The starting design is a 70-residue minibinder with three helices, set against a helix-turn-helix transcriptional regulator from Brevundimonas.

Target: MRSDAALFDERMAHLKAGRDVVLPVEVSRLVLNGATLPRALRKWRGLTQVQLAEMTGLAQSYLSELEAQEGKKGTAEAWTKIAQALDVPADWLARDDA

Starting design: SPRARALRIFDLAARQARDAGQVAAALYQLMREFIRRVREGREDPEEFADSADRIARERFPEIDWDRPLD

Co-folded model of the target and the binder:
Amino acid sequence: MRSDAALFDERMAHLKAGRDVVLPVEVSRLVLNGATLPRALRKWRGLTQVQLAEMTGLAQSYLSELEAQEGKKGTAEAWTKIAQALDVPADWLARDDA
Amino acid sequence: SPRARALRIFDLAARQARDAGQVAAALYQLMREFIRRVREGREDPEEFADSADRIARERFPEIDWDRPLD
């Protein structure tokens, strides 16, 4: 897309057709204000990194790296555990890496 | 700041639009593309904030874009 208006119209069409994921407004706000998507989702659910580590079985330091702007990519298994613990579709977390 | 201006547009849409979730999601996607362009050195933050404001007002004239957030 070469113009901002065309990009906006394209995303609206995808959303109306049901082909796009609609994130909760509060999650989108956190991301626009600087949080990475996994950090935004965790905060939206009201969980600390320690709580998420306990729920996923992942080390807290690993979660911190996964949540960082230039952090680790992580494994599919790790992201599946995180999505399940946060009770969100896994494809929401895949969007942050694109 | 340009980020604060863009976030204000997002928040006003989310509170006022008839299809608030879809309008906010489309604005979110536009703003995500802006963030990517700025990181790549391809976008002036002030120009983007101006574009977001213009698109919002043109596409959704029924929204009060000058309403205080509180």

All structures and outcomes here are a model's predictions, plausible but untested by experiment.

The binder's first helix lays Phe10 against target Val25, Ser28, Arg29 and Leu32. Its second helix runs through the interface, with Tyr28 meeting target Leu23, Ser28, Val31 and Leu32, and Ala26 and Leu27 resting on target Phe8. From the third helix, Ile55 also covers Phe8, while Ser51 hydrogen-bonds to target Asp4. Each mutant alters the binder, starting from the running best.

## Mutant 1: D11E, Q22R

With D11E and Q22R, the design performs about the same in silico. Binder Glu11 keeps the salt bridge that aspartate makes with target Arg29. Where binder Gln22 only grazes the target, Arg22 lies against its Leu15 and Lys16 and hydrogen-bonds to the Leu15 backbone. These contacts bring no net gain, and the starting design remains the running best.

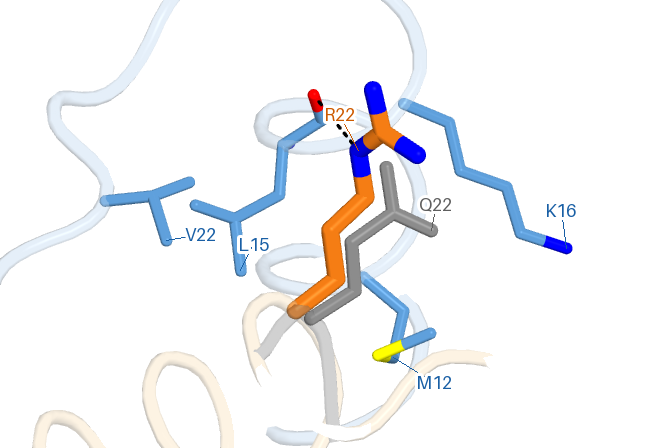
Q22R is shown with the old side chain in gray, the new one in orange, and target Met12, Leu15, Lys16 and Val22 in blue. Only one of the repeated predictions is pictured each time, with dashes for its possible hydrogen bonds; the text goes by what most predictions agree on, which may be fewer bonds.

## Mutant 2: A6L, G21A, Q29L

The mutant carrying A6L, G21A and Q29L is expected to be a stronger binder and becomes the running best. Binder Gln29 touches only target Arg11, whereas Leu29 also reaches Leu15 and Asp20. Binder position 6 stays clear of the target, and position 21 still only brushes target Val22. Leucine's broader nonpolar packing is the likeliest explanation, though replacing glycine with alanine may also steady the second helix.

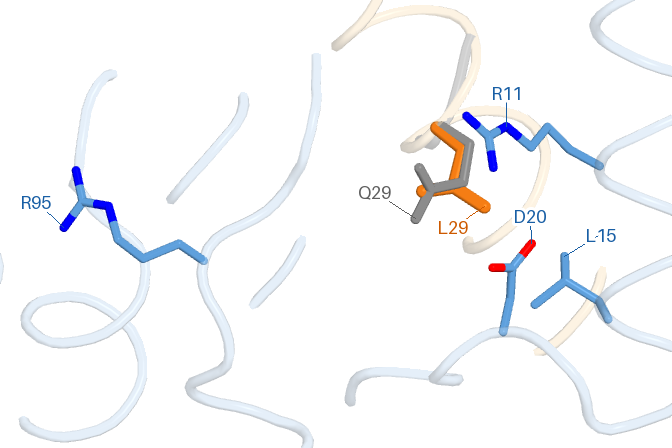
Q29L is shown beside target Arg11, Leu15, Asp20 and Arg95.

## Mutant 3: L29T, R39S

L29T with R39S underperforms in silico and is set aside. Binder Thr29 hydrogen-bonds to target Arg11 but gives up leucine's contacts with Leu15 and Asp20. Binder Ser39 loses arginine's hydrogen bond to target Gln69. The new polar contact apparently cannot repay these losses.

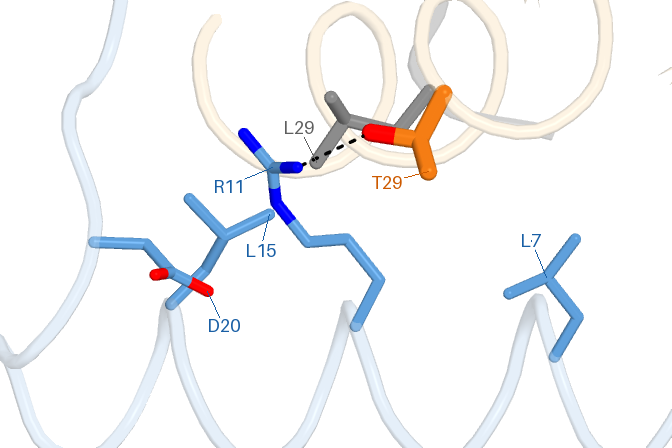
L29T appears with target Leu7, Arg11, Leu15 and Asp20.

## Mutant 4: R3T, Y28A

Combining R3T and Y28A is expected to give a far weaker binder, with no reliable placement on the target. In the running best, which stands, Arg3 hydrogen-bonds to the backbone of target Leu32, and Tyr28 covers the largely nonpolar patch around that residue. Alanine probably leaves this patch bare, but either mutation could contribute.

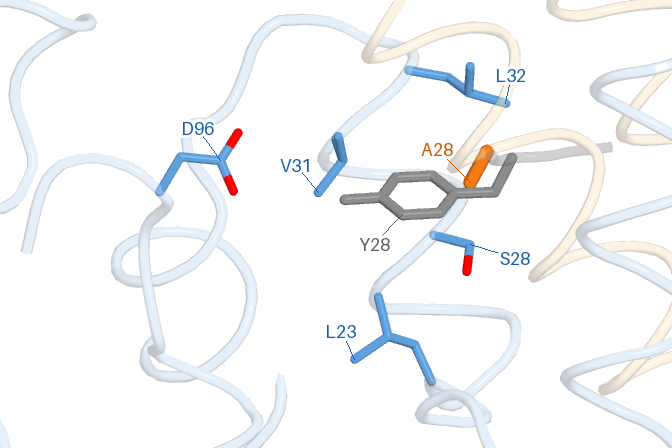
Y28A is drawn with target Leu23, Ser28, Val31 and Leu32.

## Mutant 5: D11G, R32W, E33D

Together, D11G, R32W and E33D underperform badly in silico and are dropped. The modelled complex is too uncertain to show new contacts. The mutations remove the charges that pair binder Asp11 with target Arg29 and binder Arg32 with target Asp96, and shorten a side chain lying on target Leu7. Glycine may also loosen the first helix.

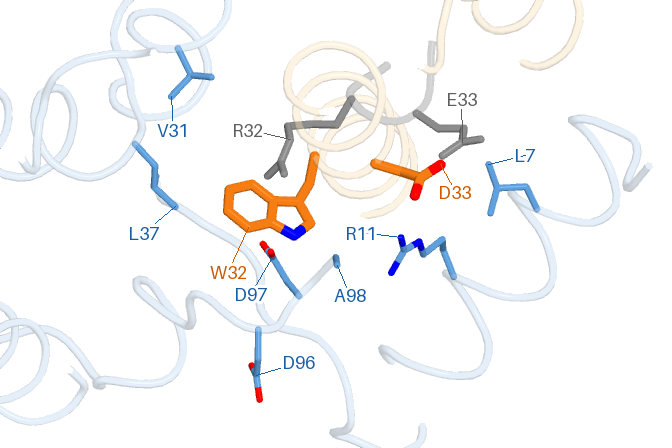
R32W and E33D are shown near target Leu7, Arg11, Val31 and Asp96.

## Mutant 6: D11T, Q22E, Y28V

D11T, Q22E and Y28V yield what is expected to be a much weaker binder, without a dependable pose, and none is kept. Threonine lacks the charge that ties binder Asp11 to target Arg29, and valine probably cannot span the patch under binder Tyr28. Binder Gln22 has little contact to lose, so the other two changes seem likelier causes.

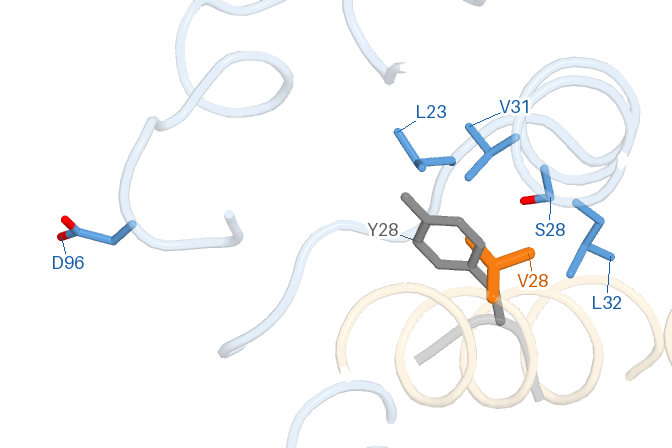
Y28V appears beside target Leu23, Ser28, Val31 and Leu32.

## Mutant 7: A20G, Q22L

The pair A20G and Q22L outperforms the running best in silico, and both are carried forward. Binder Leu22 settles against target Met12, Leu15 and Lys16, which glutamine only skims. Methionine, leucine and the hydrocarbon stem of lysine form a greasy surface that plausibly suits it. Binder Gly20 adds only a faint touch on target Val25, although its share cannot be separated.

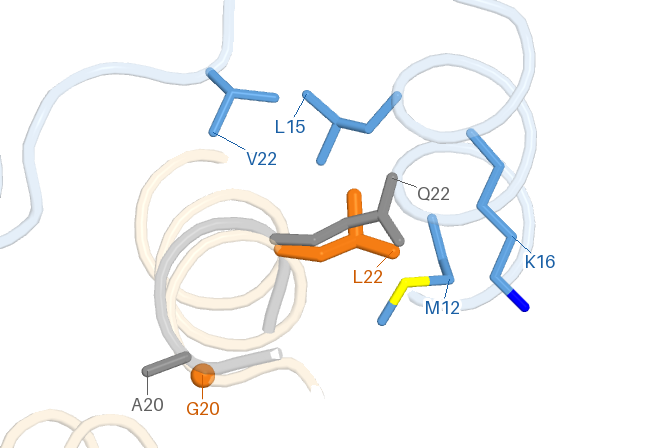
Q22L and A20G are shown with target Met12, Leu15, Lys16 and Val22.

## Mutant 8: F10M, R59T

With F10M and R59T, the design underperforms by a wide margin in silico and is discarded. It has no trustworthy pose, so the explanation rests on what is removed. Flexible methionine replaces the binder ring that spans target Val25, Ser28, Arg29 and Leu32. Threonine lacks both the reach of binder Arg59 toward target Phe8 and its charge for target Asp9.

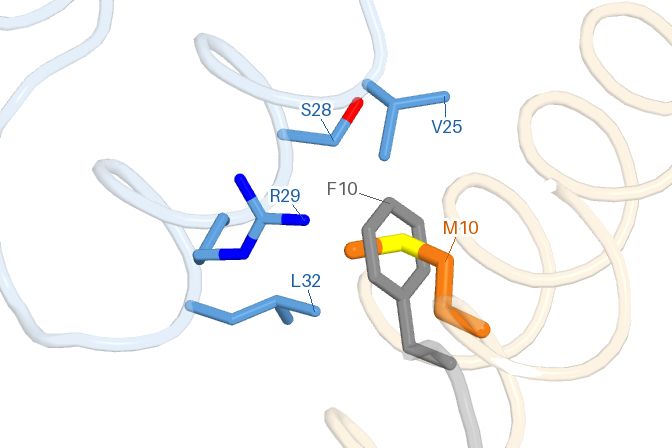
F10M is drawn against target Val25, Ser28, Arg29 and Leu32.

## Mutant 9: I35E, E43R

I35E and E43R are expected to make a stronger binder, the new running best. Glu43, in a binder loop, has no steady target contact, but Arg43 forms a salt bridge with target Asp4. Binder position 35 hardly meets target Leu32 before or after. The gain therefore probably comes from offering an acidic residue a positive partner.

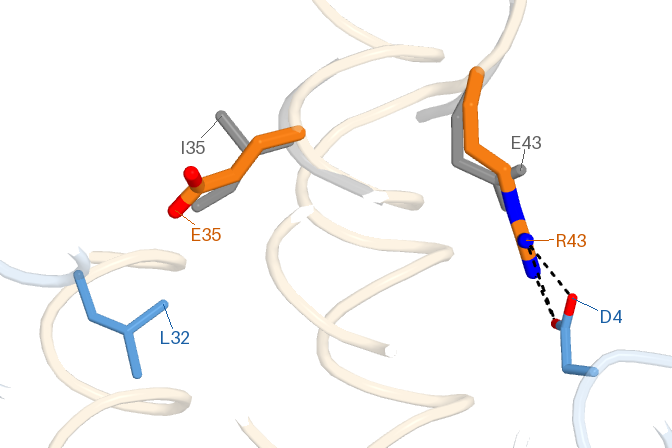
E43R and I35E appear with target Asp4 and Leu32.

## Mutant 10: F10I, F34L

The mutant with F10I and F34L underperforms in silico and is not retained. Binder Ile10 holds on to target Leu32 but loses Val25, Ser28 and Arg29, while binder Leu34 only grazes the target Asp4 that phenylalanine leans on. Binder Leu7 and Ala14 pick up contacts with target Arg29 and Val25 respectively, apparently too little to replace the rings.

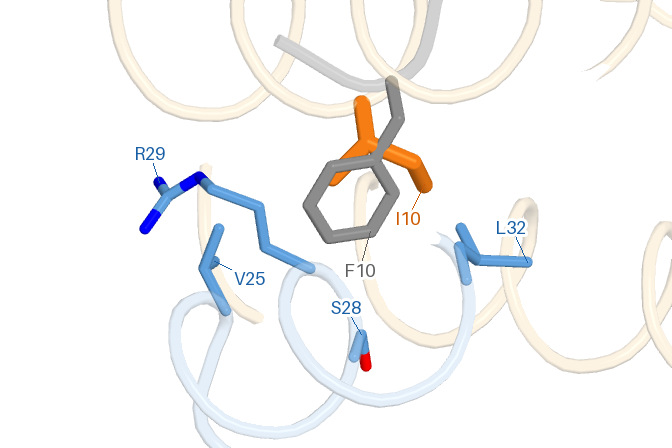
F10I is shown beside target Val25, Ser28, Arg29 and Leu32.

## Mutant 11: R32V, R43K

After R32V and R43K, the design is expected to be a far weaker binder, so both arginines stay. Binder Lys43 preserves the salt bridge with target Asp4, whereas Val32 loses arginine's contact with target Val31. That points to position 32, though the lost contact alone hardly explains so large a drop.

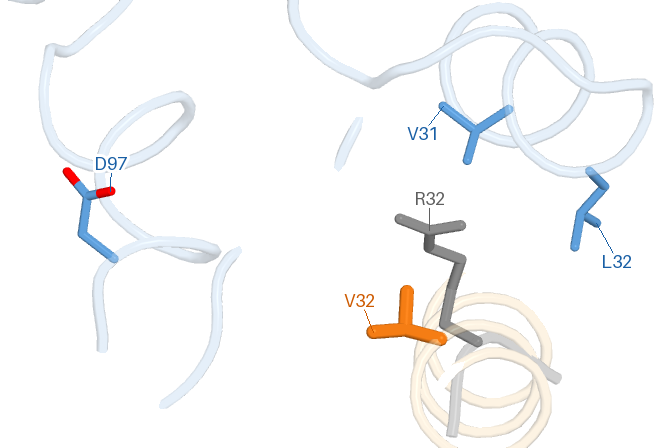
R32V is drawn with target Val31, Leu32 and Asp97.

## Mutant 12: L22Y, S51N, F60N

L22Y, S51N and F60N together underperform severely in silico and are rejected. Binder Tyr22 keeps leucine's contacts and adds target Val22, and binder Asn51 still hydrogen-bonds to target Asp4. However, binder Asn60 scarcely reaches target Phe8, and binder Phe34 and Arg37 both let go of Asp4. Lost aromatic packing and the disturbance around Asp4 are plausible causes.

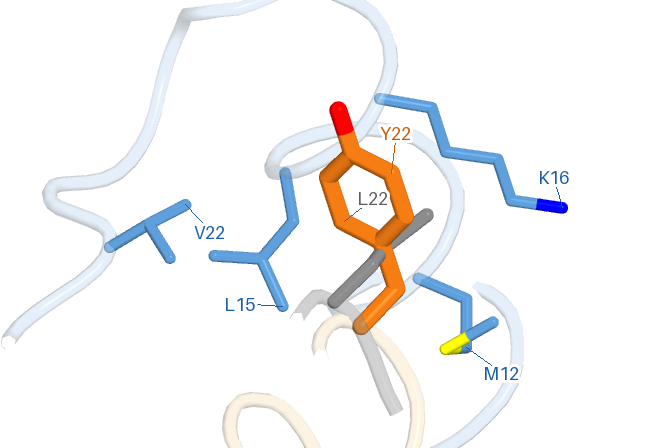
L22Y appears among target Met12, Leu15, Lys16 and Val22.

## Mutant 13: L7F, D11Q, S51K

L7F, D11Q and S51K are expected to produce a much weaker binder that cannot be placed with confidence. In the running best, which stands, Leu7 rests on target Leu32 and Asn33, Asp11 pairs with target Arg29, and Ser51 hydrogen-bonds to target Asp4. Glutamine removes a charge, and phenylalanine and lysine may crowd their sites, even though lysine's charge complements Asp4.

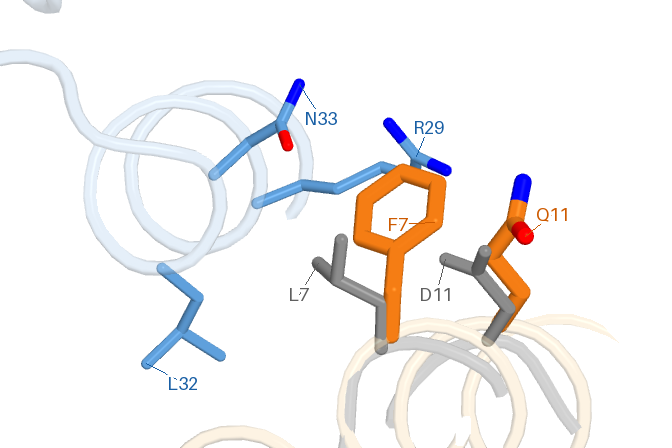
L7F and D11Q are laid onto the earlier design's pose beside target Arg29, Leu32 and Asn33.

## Mutant 14: E33W, A52L

With E33W and A52L, the mutant outperforms the running best in silico and replaces it. Binder Trp33 lies on target Leu7 as glutamate does, but offers it a broad nonpolar face. Binder Leu52 has no steady target contact and may act within the fold. Elsewhere, binder Val23 gains target Met12, and binder Phe48 meets target Asp4 as Phe34 and Arg37 release it. These mixed shifts leave the source of the gain uncertain.

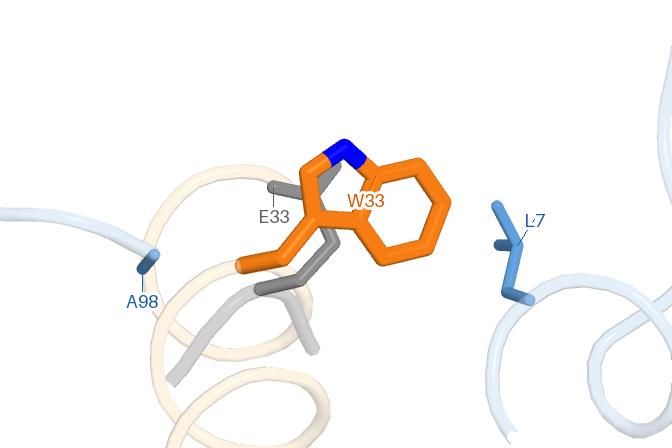
E33W is shown with target Leu7 and Ala98.

## Mutant 15: L29A, R43F

L29A with R43F underperforms heavily in silico, and neither is adopted. Binder Ala29 retains target Arg11 but falls short of Leu15 and Asp20. Binder Phe43 loses the salt bridge with target Asp4 and finds no substitute. Both undo contacts that accompanied earlier gains, which supports their value without showing which matters more.

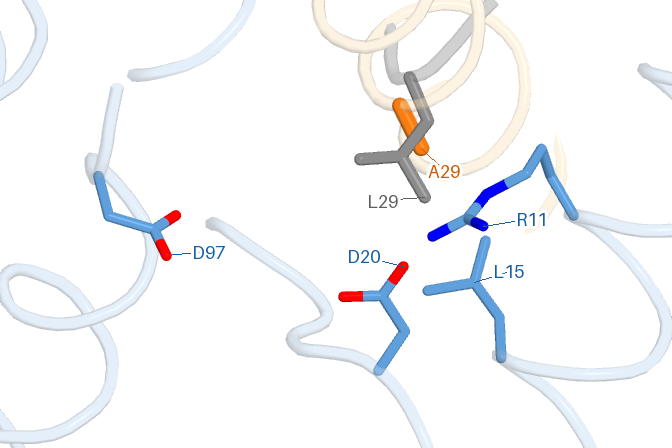
L29A is drawn near target Arg11, Leu15 and Asp20.

## Mutant 16: F10L, S51Q

The F10L and S51Q mutant is expected to be a far weaker binder and is set aside, its pose unresolved. Leucine, like methionine and isoleucine, probably cannot match the flat ring of binder Phe10 across target Val25, Ser28, Arg29 and Leu32. Glutamine may also be too long to reproduce the hydrogen bond from binder Ser51 to target Asp4.

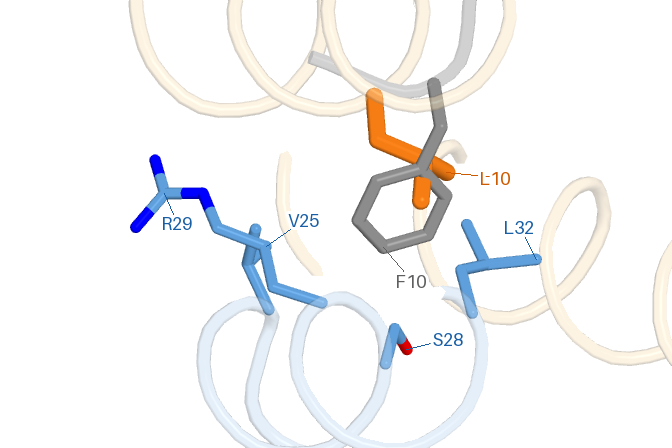
F10L appears against target Val25, Ser28, Arg29 and Leu32.

## Mutant 17: A25V, I55R

Carrying A25V and I55R, the design greatly underperforms in silico, has no reliable pose and is dropped. Binder Ala25 sits against target Leu15 and Val22, where a branched valine may not fit. Binder Ile55 covers target Asp4, Ala5 and Phe8. Despite the acid nearby, a long, charged arginine is probably ill suited to that partly nonpolar spot.

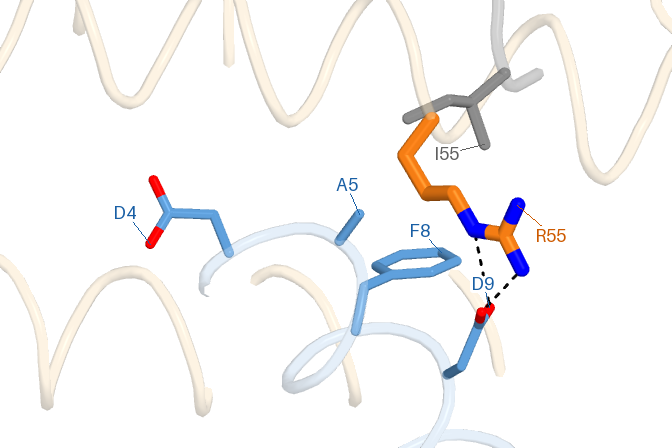
I55R is shown with target Asp4, Ala5, Phe8 and Asp9.

## Mutant 18: L22N, Y28A

L22N and Y28A are expected to leave a much weaker binder, and neither is kept. Binder Asn22 only skims the surface around target Met12 and Leu15 that leucine covers. Binder Ala28 loses target Leu23, Val31 and Leu32, keeping a trace of contact with Ser28. Uncovering both hydrophobic patches probably explains the fall.

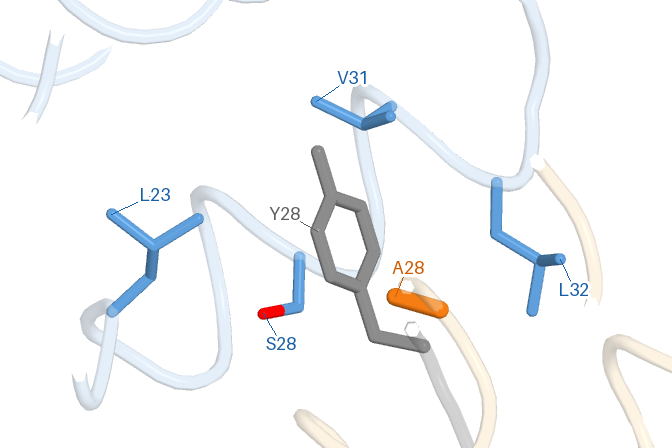
Y28A is drawn beside target Leu23, Ser28, Val31 and Leu32.

## Mutant 19: A21Q, L22Q, R32N

The combination of A21Q, L22Q and R32N underperforms markedly in silico, leaving the running best unchanged. Binder Gln22 returns to glancing contact with target Met12, Leu15 and Lys16. Binder Asn32 hardly reaches target Val31, whereas arginine lies along both Val31 and Leu32. Binder position 21 is marginal either way, so lost packing at the other two is the likelier cause.

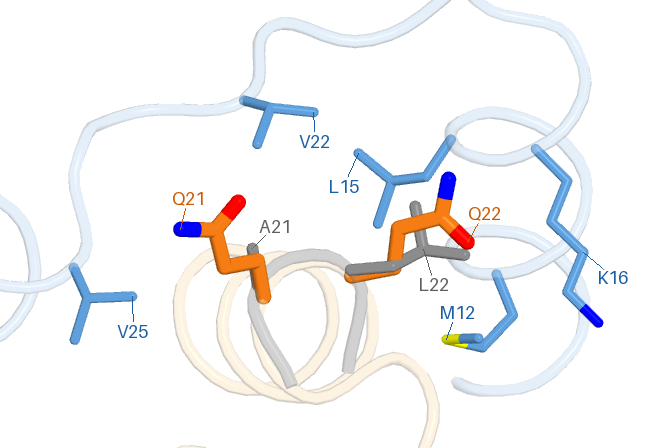
L22Q and A21Q appear with target Met12, Leu15, Lys16, Val22 and Val25.

## What the predictions favor

The best design overall is mutant 14, which accumulates A6L, A20G, G21A, Q22L, Q29L, E33W, I35E, E43R and A52L. It is expected to be a far stronger binder than the starting design, and its interface is modelled with confidence.

Final design: SPRARLLRIFDLAARQARDGALVAAALYLLMRWFERRVREGRRDPEEFADSLDRIARERFPEIDWDRPLD

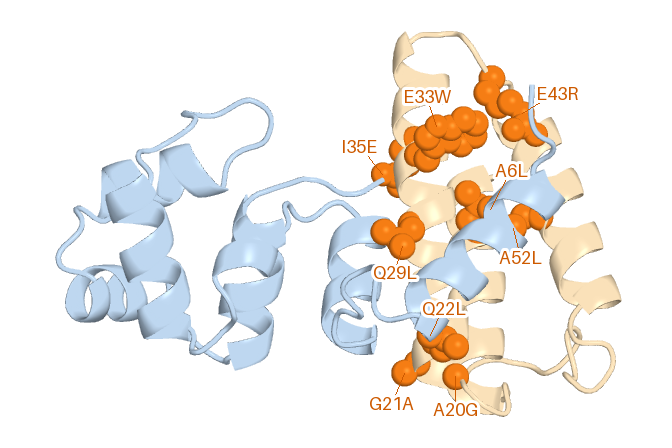
The final complex shows the target in pale blue and the binder in pale orange, with side chains changed from the start as orange spheres.

Because every mutant combines mutations, preferences at single positions are inferences. The predictions chiefly favor covering two nonpolar regions of the target. Around target Val25, Val31 and Leu32, they favor aromatic rings at binder positions 10 and 28, supported by the long Arg32. Along target Leu7, Phe8, Met12 and Leu15, they favor leucines at binder positions 22 and 29, a small Ala25, and hydrophobic bulk from Trp33, Ile55 and Phe60.

Around this packing, the favored design supplies complementary polar partners: an acid at binder position 11 for target Arg29, Arg59 for target Asp9, and both a positive charge at position 43 and a small hydrogen-bond donor at position 51 for target Asp4.

The predictions argue against trading the interface rings for aliphatic or polar side chains, putting small or polar residues in place of binder Leu22 and Leu29, replacing Arg32, removing the charges at positions 11, 43 and 59, and enlarging positions 25, 51 or 55.